# Tuning an antibody Fv against a Nepetoideae ubiquitin-like protein

The starting design is an antibody Fv that sits against the strands and neighbouring helix of a ubiquitin-like domain-containing protein from Nepetoideae. All structures and binding outcomes here are computed, and none comes from an experiment.

Target: MEGRATTSGKSRLDQPLQHKTVVAIKSQDGDTAYYRVEREKKIGVLLSIYCKGRNIKKSDVTFIHDGVRIQPTKTFIQLGIKDGDEIDAMVHQNGGGYLC

Starting design: VH: DVQLQESGPSLVKPSQTLSLTCSVTGDPGIIIVVSWIRKFPGNRLEYMGFVIYNRSTKYNPSLKSRISITRDTSKNQYYLDLNSVTTEDTATYYCANDNLNYWGQGTLVTVSA VL: DIVLTQSPATLSVTPGNSVSLSCRASQSISKNLHWYQQKSHESPRLLIKYASTLESGIPSRFSGSGSGTDFTLSINSVETEDFGMYFCQQRSSYPRTFGGGTKLEIK

Backbone model:
Amino acid sequence: MEGRATTSGKSRLDQPLQHKTVVAIKSQDGDTAYYRVEREKKIGVLLSIYCKGRNIKKSDVTFIHDGVRIQPTKTFIQLGIKDGDEIDAMVHQNGGGYLC
Amino acid sequence: DVQLQESGPSLVKPSQTLSLTCSVTGDPGIIIVVSWIRKFPGNRLEYMGFVIYNRSTKYNPSLKSRISITRDTSKNQYYLDLNSVTTEDTATYYCANDNLNYWGQGTLVTVSA
Amino acid sequence: DIVLTQSPATLSVTPGNSVSLSCRASQSISKNLHWYQQKSHESPRLLIKYASTLESGIPSRFSGSGSGTDFTLSINSVETEDFGMYFCQQRSSYPRTFGGGTKLEIK
């Protein structure tokens, strides 16, 4: 919608946003980060970027969309993630686990 | 690469509205959120609020009755309006992205009679 | 609002020595703290994200640590280009707030 081209078939500089969407990752500790992603890509890439930026292990975090645990091998399209949707990041506190 | 640049008046009279523009150029698709931050004399920074590209705004409660942050997607421009200014609103105003790793150069606005 | 208290307000150092700058939050912010540098006549520059993650392009002599309420920015072997203001910023609670800053100056 904003910051990138909004229509199909334009040049790379005007690339339409229909192949991209914005998602938010909302952590249980109050932070929200926003990402523009390609809808045909696997969500695991985004989840890895999120964890790397916070220096946490993916195994210590559960990612949830619409009450359902995200399978990292699924694409954003396959998960039904729409523009502006939120993903919840839930850090497990098992024996000294990390906060997200 | 992406560039943000603030523009607007450098002098505003008390009781008027301060209006600034943040223009995003280069690769504007990197910018999802535009934030406004100001730096007062004496080096105090204040986070004023932000707008998400397809969502409503979120404002610092201390400014909520006076502030409006808007955008024009066709121009890749973001706007700050601060109503009813006083001399205490004299500051350098910056626009930036969500992570605050892309900043405009800042523009000094003086509120003076 | 979450208050971030930075200390010391001014820190004088001879280049080559190491320093630590403190940021204390009025309540827990987990690791949701960023560090910025601002030199005279420049915009702020992001150094450290989420307490400890070094931003791309920032020299490795900068590092961050802490969680909860107590955070530290460390600069090993200060260089002349490091002098200026340093700010911490939290994003755990709205409104997002900044610390009052630490001025790093040549001794």

Numbering runs sequentially along each chain. Heavy-chain I32, V33 and I52 gather around target Y34, while heavy-chain Y53 and N54 hydrogen-bond to the target's D83 loop. The light chain surrounds target D29 and D31 with polar groups and reaches the helix at G53 and R54. Each variant is compared with the parent sequence, the best design up to that point.

## Variant 1

Evaluate the effect of heavy-chain Y53→I / light-chain S92→G on affinity.

Result: No discernible effect is predicted, and the parent sequence stays. In a shifted pose, heavy-chain I53 still rests on target V22 but cannot hydrogen-bond to D83. Light-chain G92 loses the bond to target D29's backbone. Both bonds appear dispensable here.

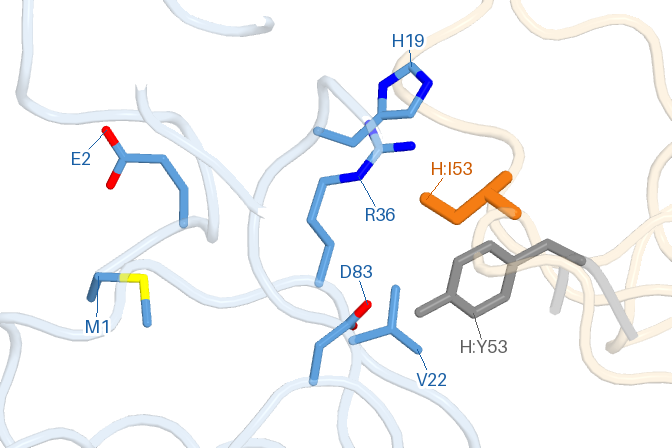
Heavy-chain Y53→I near target V22 and D83, with the old side chain gray, the new one orange and target residues blue. Each close-up shows one of several predicted models, with close polar atoms joined by dashes; the text counts only contacts that most of the models share.

## Variant 2

Is heavy-chain G29→Q / light-chain Y50→D an improvement on the parent sequence?

Result: No, it is a large step backward in predicted binding. No reliable pose emerges. Light-chain Y50 ordinarily packs against and hydrogen-bonds to target D31 and R54. Aspartate removes the ring and could repel D31, though the heavy-chain mutation may also contribute.

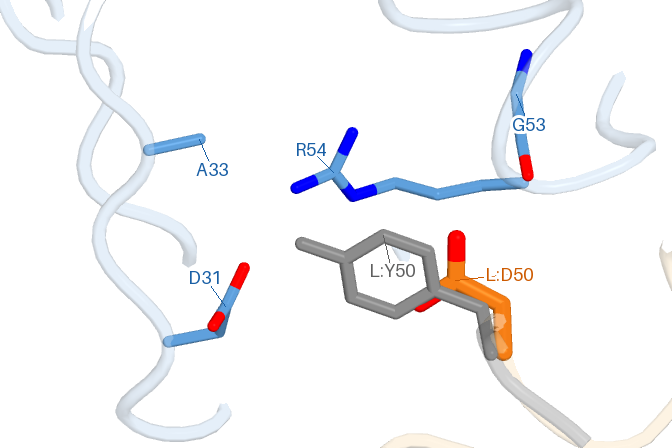
Light-chain Y50→D, laid onto the earlier pose, beside target D31 and R54.

## Variant 3

Does heavy-chain I32→L / Y53→W bind less or more avidly than the parent sequence?

Result: Less avidly, by prediction. Heavy-chain L32 keeps isoleucine's partners, target V22, Y34, Y35 and R36. Heavy-chain W53 lies against target V22 and D83 without tyrosine's hydrogen bond. Since variant 1 tolerates losing that bond, altered shape may better explain the decline and the shifted pose.

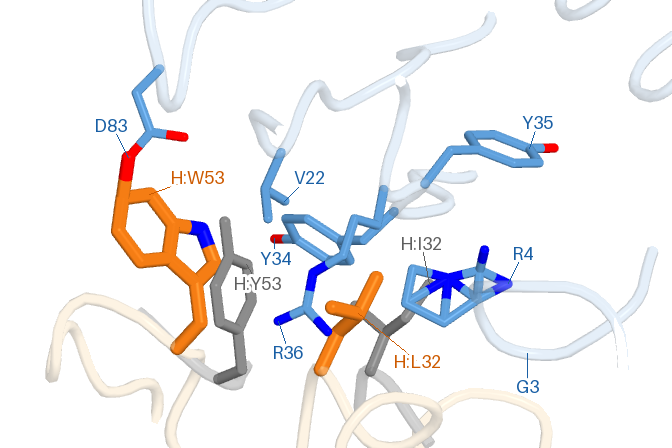
Heavy-chain I32→L / Y53→W with target V22, Y34, R36 and D83.

## Variant 4

How does light-chain N32→R / S92→R look for binding?

Result: Very poor; predicted binding deteriorates sharply, with no dependable pose. Both original residues hydrogen-bond to target D29. Arginines might seem suited to an acidic patch, but two long side chains probably crowd it.

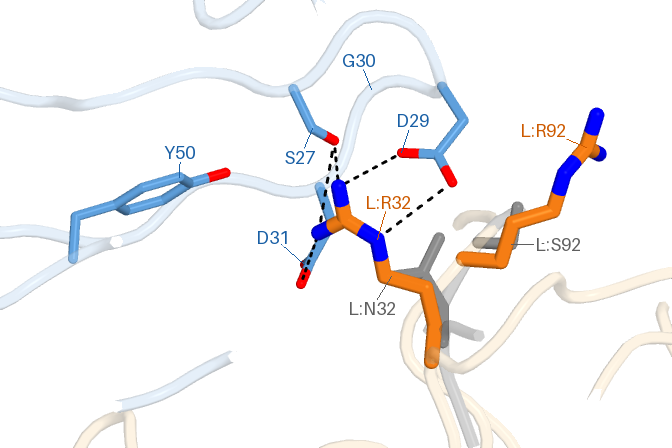
Light-chain N32→R / S92→R near target D29, G30 and D31.

## Variant 5

Does light-chain I29→V / T53→V leave affinity intact?

Result: No, predicted affinity actually increases, and this becomes the parent sequence. Light-chain V53 gives up threonine's hydrogen bond to target G53's backbone and packs against both G53 and R54 as the pose moves. This helix surface may suit a small nonpolar group. Light-chain position 29 has no lasting target contact either way, but could act indirectly.

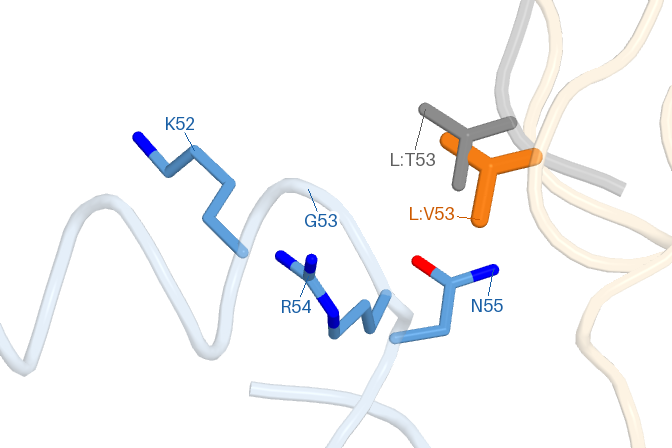
Light-chain T53→V beside target G53 and R54.

## Variant 6

True or false: heavy-chain G29→E / light-chain K31→R binds less tightly than the parent sequence.

Result: False; it is predicted to bind more tightly, and both mutations carry forward. The pose adjusts, and heavy-chain E29 keeps the backbone hydrogen bond to target R36 while adding a salt bridge to K20. Light-chain R31 grazes target R54, where lysine has no stable contact. The new charge pair is a plausible contributor.

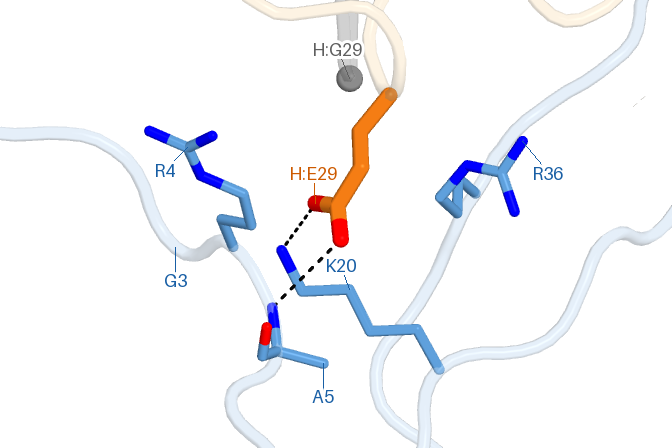
Heavy-chain G29→E with target K20 and R36.

## Variant 7

Evaluate the effect of heavy-chain Y53→W / light-chain N32→S on affinity.

Result: Predicted affinity falls steeply. Heavy-chain Y53 now hydrogen-bonds to target D83 and the G84 backbone, and tryptophan keeps only the packing. The shorter light-chain S32 hardly reaches target D29 and D31. In the altered pose, light-chain R91 settles against D31, but light-chain S30 loses its bond to D29. Both chains seem to loosen their hold.

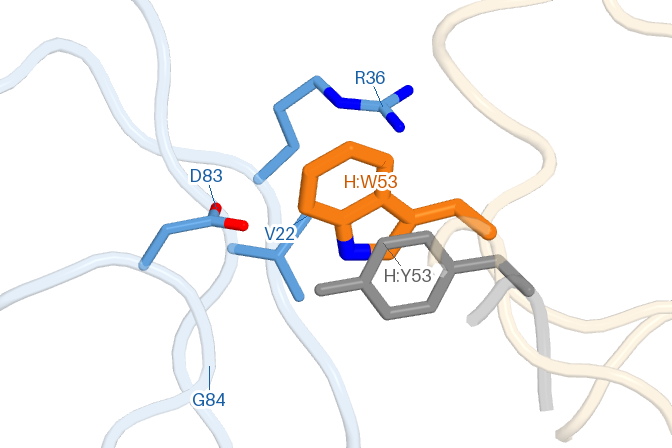
Heavy-chain Y53→W with target V22, D83 and G84.

## Variant 8

Is heavy-chain Y53→R / light-chain Y50→K an improvement on the parent sequence?

Result: No, predicted binding is far weaker, and the model finds no convincing pose. Flexible cations replace two rings that both pack and hydrogen-bond. Nearby target D83 and D31 apparently do not compensate, and light-chain K50 could repel target R54.

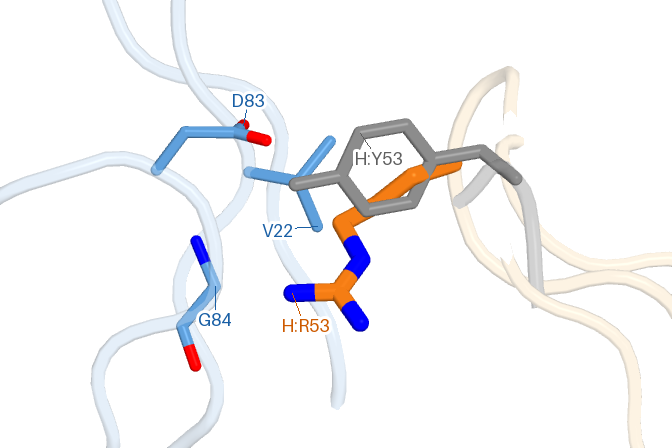
Heavy-chain Y53→R near target V22, D83 and G84.

## Variant 9

Does heavy-chain I52→V / light-chain S30→R bind less or more avidly than the parent sequence?

Result: Much less avidly, according to the prediction. Heavy-chain V52 still meets target Y34. Light-chain R30 abandons serine's hydrogen bond and packing with target D29 and only brushes target V91. Light-chain S92 also loses its bond to D29's backbone, suggesting that arginine disrupts the fit around this loop.

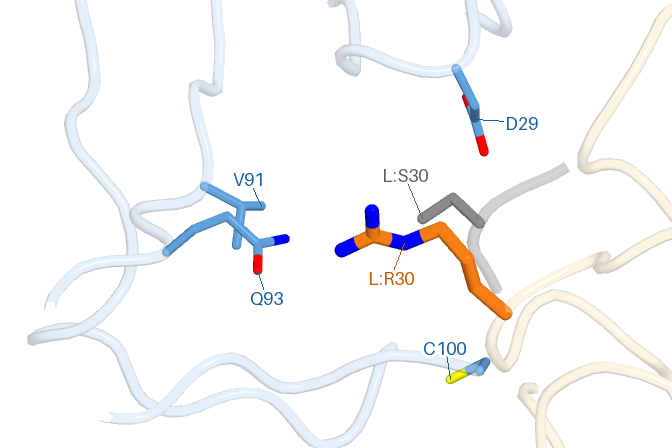
Light-chain S30→R with target D29 and V91.

## Variant 10

How does heavy-chain V34→W / light-chain N32→S look for binding?

Result: Poor; predicted binding deteriorates. Heavy-chain position 34 has no persistent target contact with either residue. Light-chain S32 again falls short of target D29 and D31, and light-chain S30 loses its D29 bond. Light-chain R91 gains packing on D31 while light-chain Y50 loses it, so the weakening may arise around these aspartates.

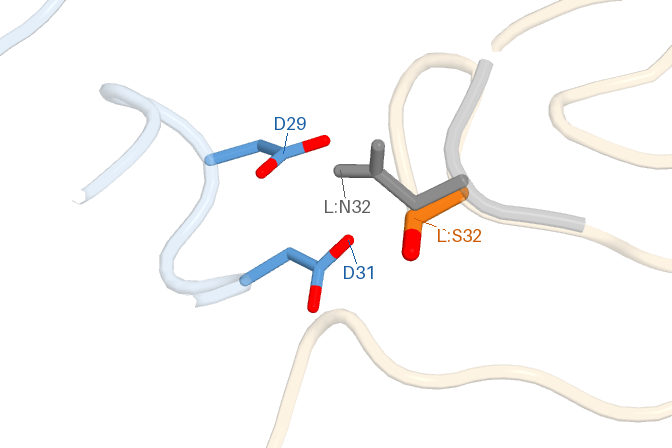
Light-chain N32→S beside target D29 and D31.

## Variant 11

Does heavy-chain E29→I / light-chain R91→L leave affinity intact?

Result: No, predicted affinity drops sharply. Heavy-chain I29 keeps the backbone bond to target R36 but loses the K20 salt bridge. Light-chain L91 forfeits a salt bridge to target D31 and a bond to T32's backbone. Nonpolar groups probably serve these charged sites badly, despite new heavy-chain contacts with target R4 in the displaced pose.

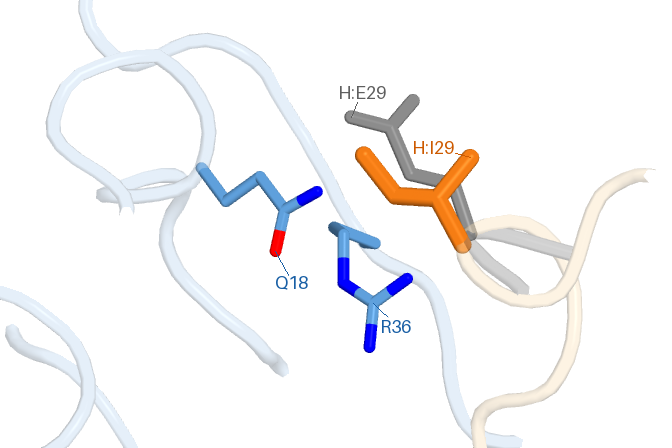
Heavy-chain E29→I near target Q18 and R36, with the old binder laid onto the new pose.

## Variant 12

True or false: heavy-chain E29→Y / D98→S binds less tightly than the parent sequence.

Result: True, it is predicted to bind far less tightly. Tyrosine cannot form glutamate's salt bridge with target K20, and serine replaces an aspartate that leans on target Y34. Without a trustworthy pose, the contacts cannot show which matters more.

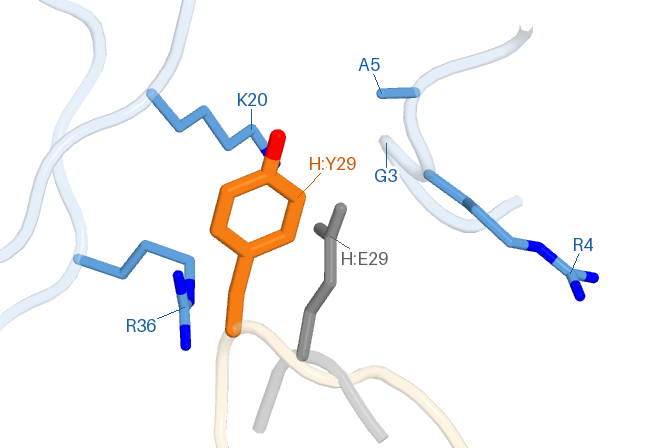
Heavy-chain E29→Y, laid onto the earlier pose, near target K20 and R36.

## Variant 13

Evaluate the effect of light-chain N32→S / R91→S on affinity.

Result: Predicted affinity increases, giving a new parent sequence. Light-chain S91 replaces arginine's salt bridge to target D31 and bond to T32 with a hydrogen bond to D31. This time light-chain S32 preserves asparagine's bond to D29 and packing on D31. Light-chain S92 gains a bond to D29 as S30 loses one. Compared with variants 7 and 10, removing the bulky arginine may let the short serines approach the aspartates.

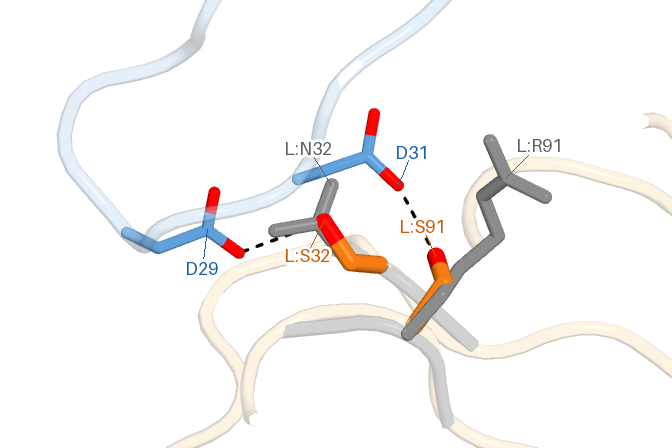
Light-chain N32→S / R91→S with target D29 and D31, the old binder laid onto the new pose.

## Variant 14

Is heavy-chain I32→L / Y53→W an improvement on the current parent sequence?

Result: No, it is a predicted step backward, as in variant 3. The pose shifts, with heavy-chain L32 keeping the same neighbours and W53 losing the bonds to target D83 and G84. The revised light chain does not rescue this pair.

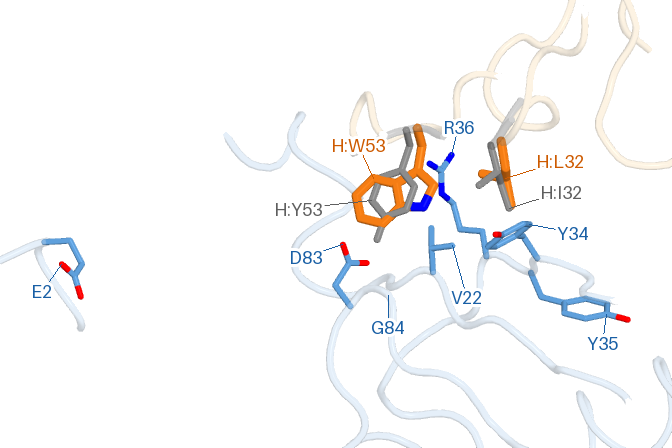
Heavy-chain I32→L / Y53→W with target V22, Y34, D83 and G84.

## Variant 15

Does heavy-chain I31→Y / light-chain S92→Y bind less or more avidly than the parent sequence?

Result: Far less avidly in the model, which yields no credible pose. Heavy-chain I31 only skims target R36, whereas light-chain S92 nestles against target D29 and hydrogen-bonds to it. A ring probably overfills that space, although either mutation could be responsible.

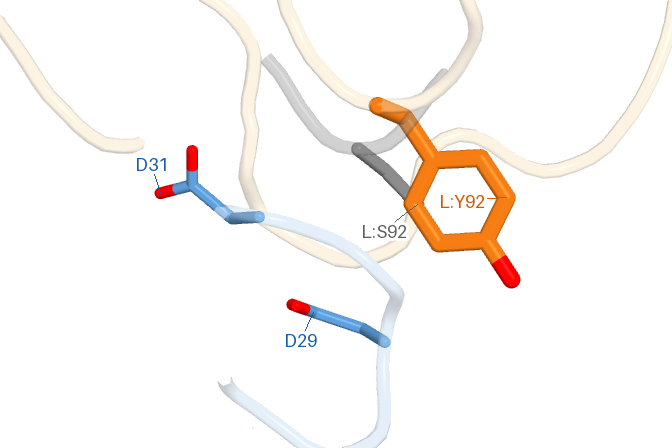
Light-chain S92→Y near target D29 and D31.

## Variant 16

How does heavy-chain I52→L / light-chain S52→N look for binding?

Result: Promising; predicted binding improves, and both mutations join the parent sequence. Heavy-chain L52 packs on target Y34 just as isoleucine does. Light-chain N52 lightly touches target R54 as well as N55. These contacts explain little, but the pose shifts and light-chain R31 gains a potentially helpful hydrogen bond to R54's backbone.

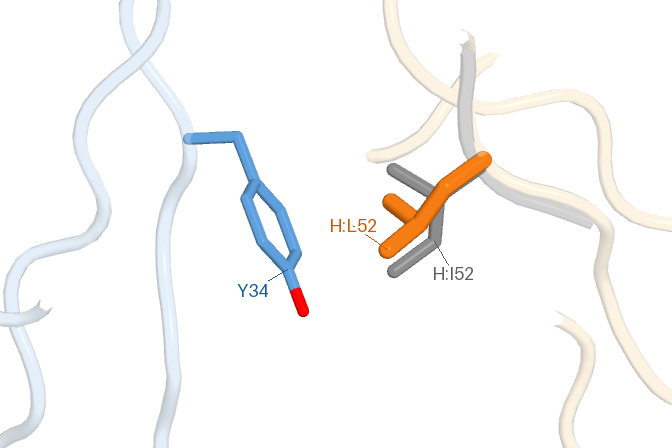
Heavy-chain I52→L against target Y34.

## Variant 17

Does heavy-chain I31→V / light-chain S92→E leave affinity intact?

Result: No, predicted affinity drops greatly. Heavy-chain V31, like isoleucine, scarcely meets target R36. Light-chain E92 replaces serine's hydrogen bonds with a negative charge beside target D29. Light-chain S32 and S91 also lose their bonds to the target's aspartates, suggesting that repulsion unsettles the whole patch.

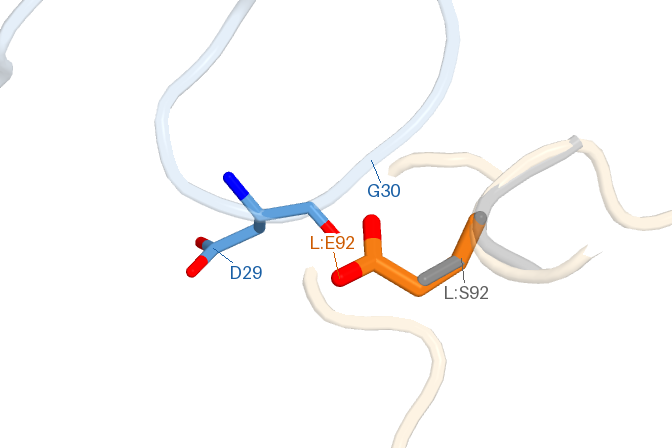
Light-chain S92→E beside target D29 and G30, with the old binder laid onto the new pose.

## Variant 18

True or false: heavy-chain I31→E / light-chain Y50→S binds less tightly than the parent sequence.

Result: True, it is predicted to bind much less tightly. Light-chain S50 retains packing on target R54 but loses D31 and both hydrogen bonds, probably because it is too short. The pose moves, heavy-chain E31 meets target L13 instead of R36, and heavy-chain I32 slips off target V22 and Y35.

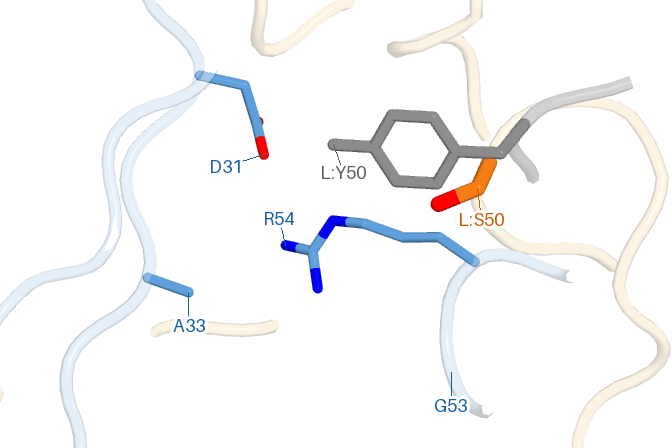
Light-chain Y50→S with target D31 and R54.

## What this target wants

Variant 16 is the best overall, with a confidently modelled interface and far stronger predicted binding than the start. It carries heavy-chain G29→E / I52→L and light-chain I29→V / K31→R / N32→S / S52→N / T53→V / R91→S.

Final design: VH: DVQLQESGPSLVKPSQTLSLTCSVTGDPEIIIVVSWIRKFPGNRLEYMGFVLYNRSTKYNPSLKSRISITRDTSKNQYYLDLNSVTTEDTATYYCANDNLNYWGQGTLVTVSA VL: DIVLTQSPATLSVTPGNSVSLSCRASQSVSRSLHWYQQKSHESPRLLIKYANVLESGIPSRFSGSGSGTDFTLSINSVETEDFGMYFCQQSSSYPRTFGGGTKLEIK

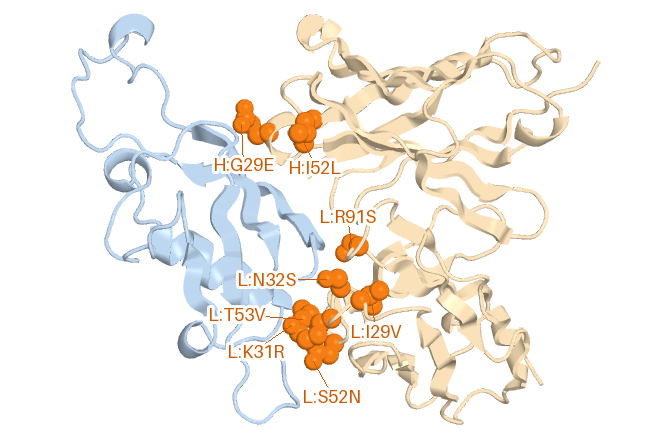
The final complex, target pale blue and binder pale orange, with side chains that differ from the start as orange spheres.

Because the mutations come in pairs, individual preferences are inferences. Against the target's V22 and Y34 strands, the predictions favor aliphatic side chains: heavy-chain I32, V33 and L52. Heavy-chain Y53 links this surface to target D83 and G84, although isoleucine is tolerated early on. Glutamate is favored at heavy-chain 29, where the final model retains the backbone bond to target R36 but not the K20 salt bridge.

Around target D29 and D31, the predictions favor small polar groups: serines at light-chain 30, 32, 91 and 92, with S32 succeeding only alongside S91. Light-chain Y50 spans target D31 and R54, while light-chain V53 packs against the helix and R31 bonds to its backbone.

The predictions argue against tryptophan or arginine at heavy-chain 53, replacing light-chain Y50, and bringing bulky or acidic side chains up to target D29. Even opposite charge appears to be no substitute for a close fit there.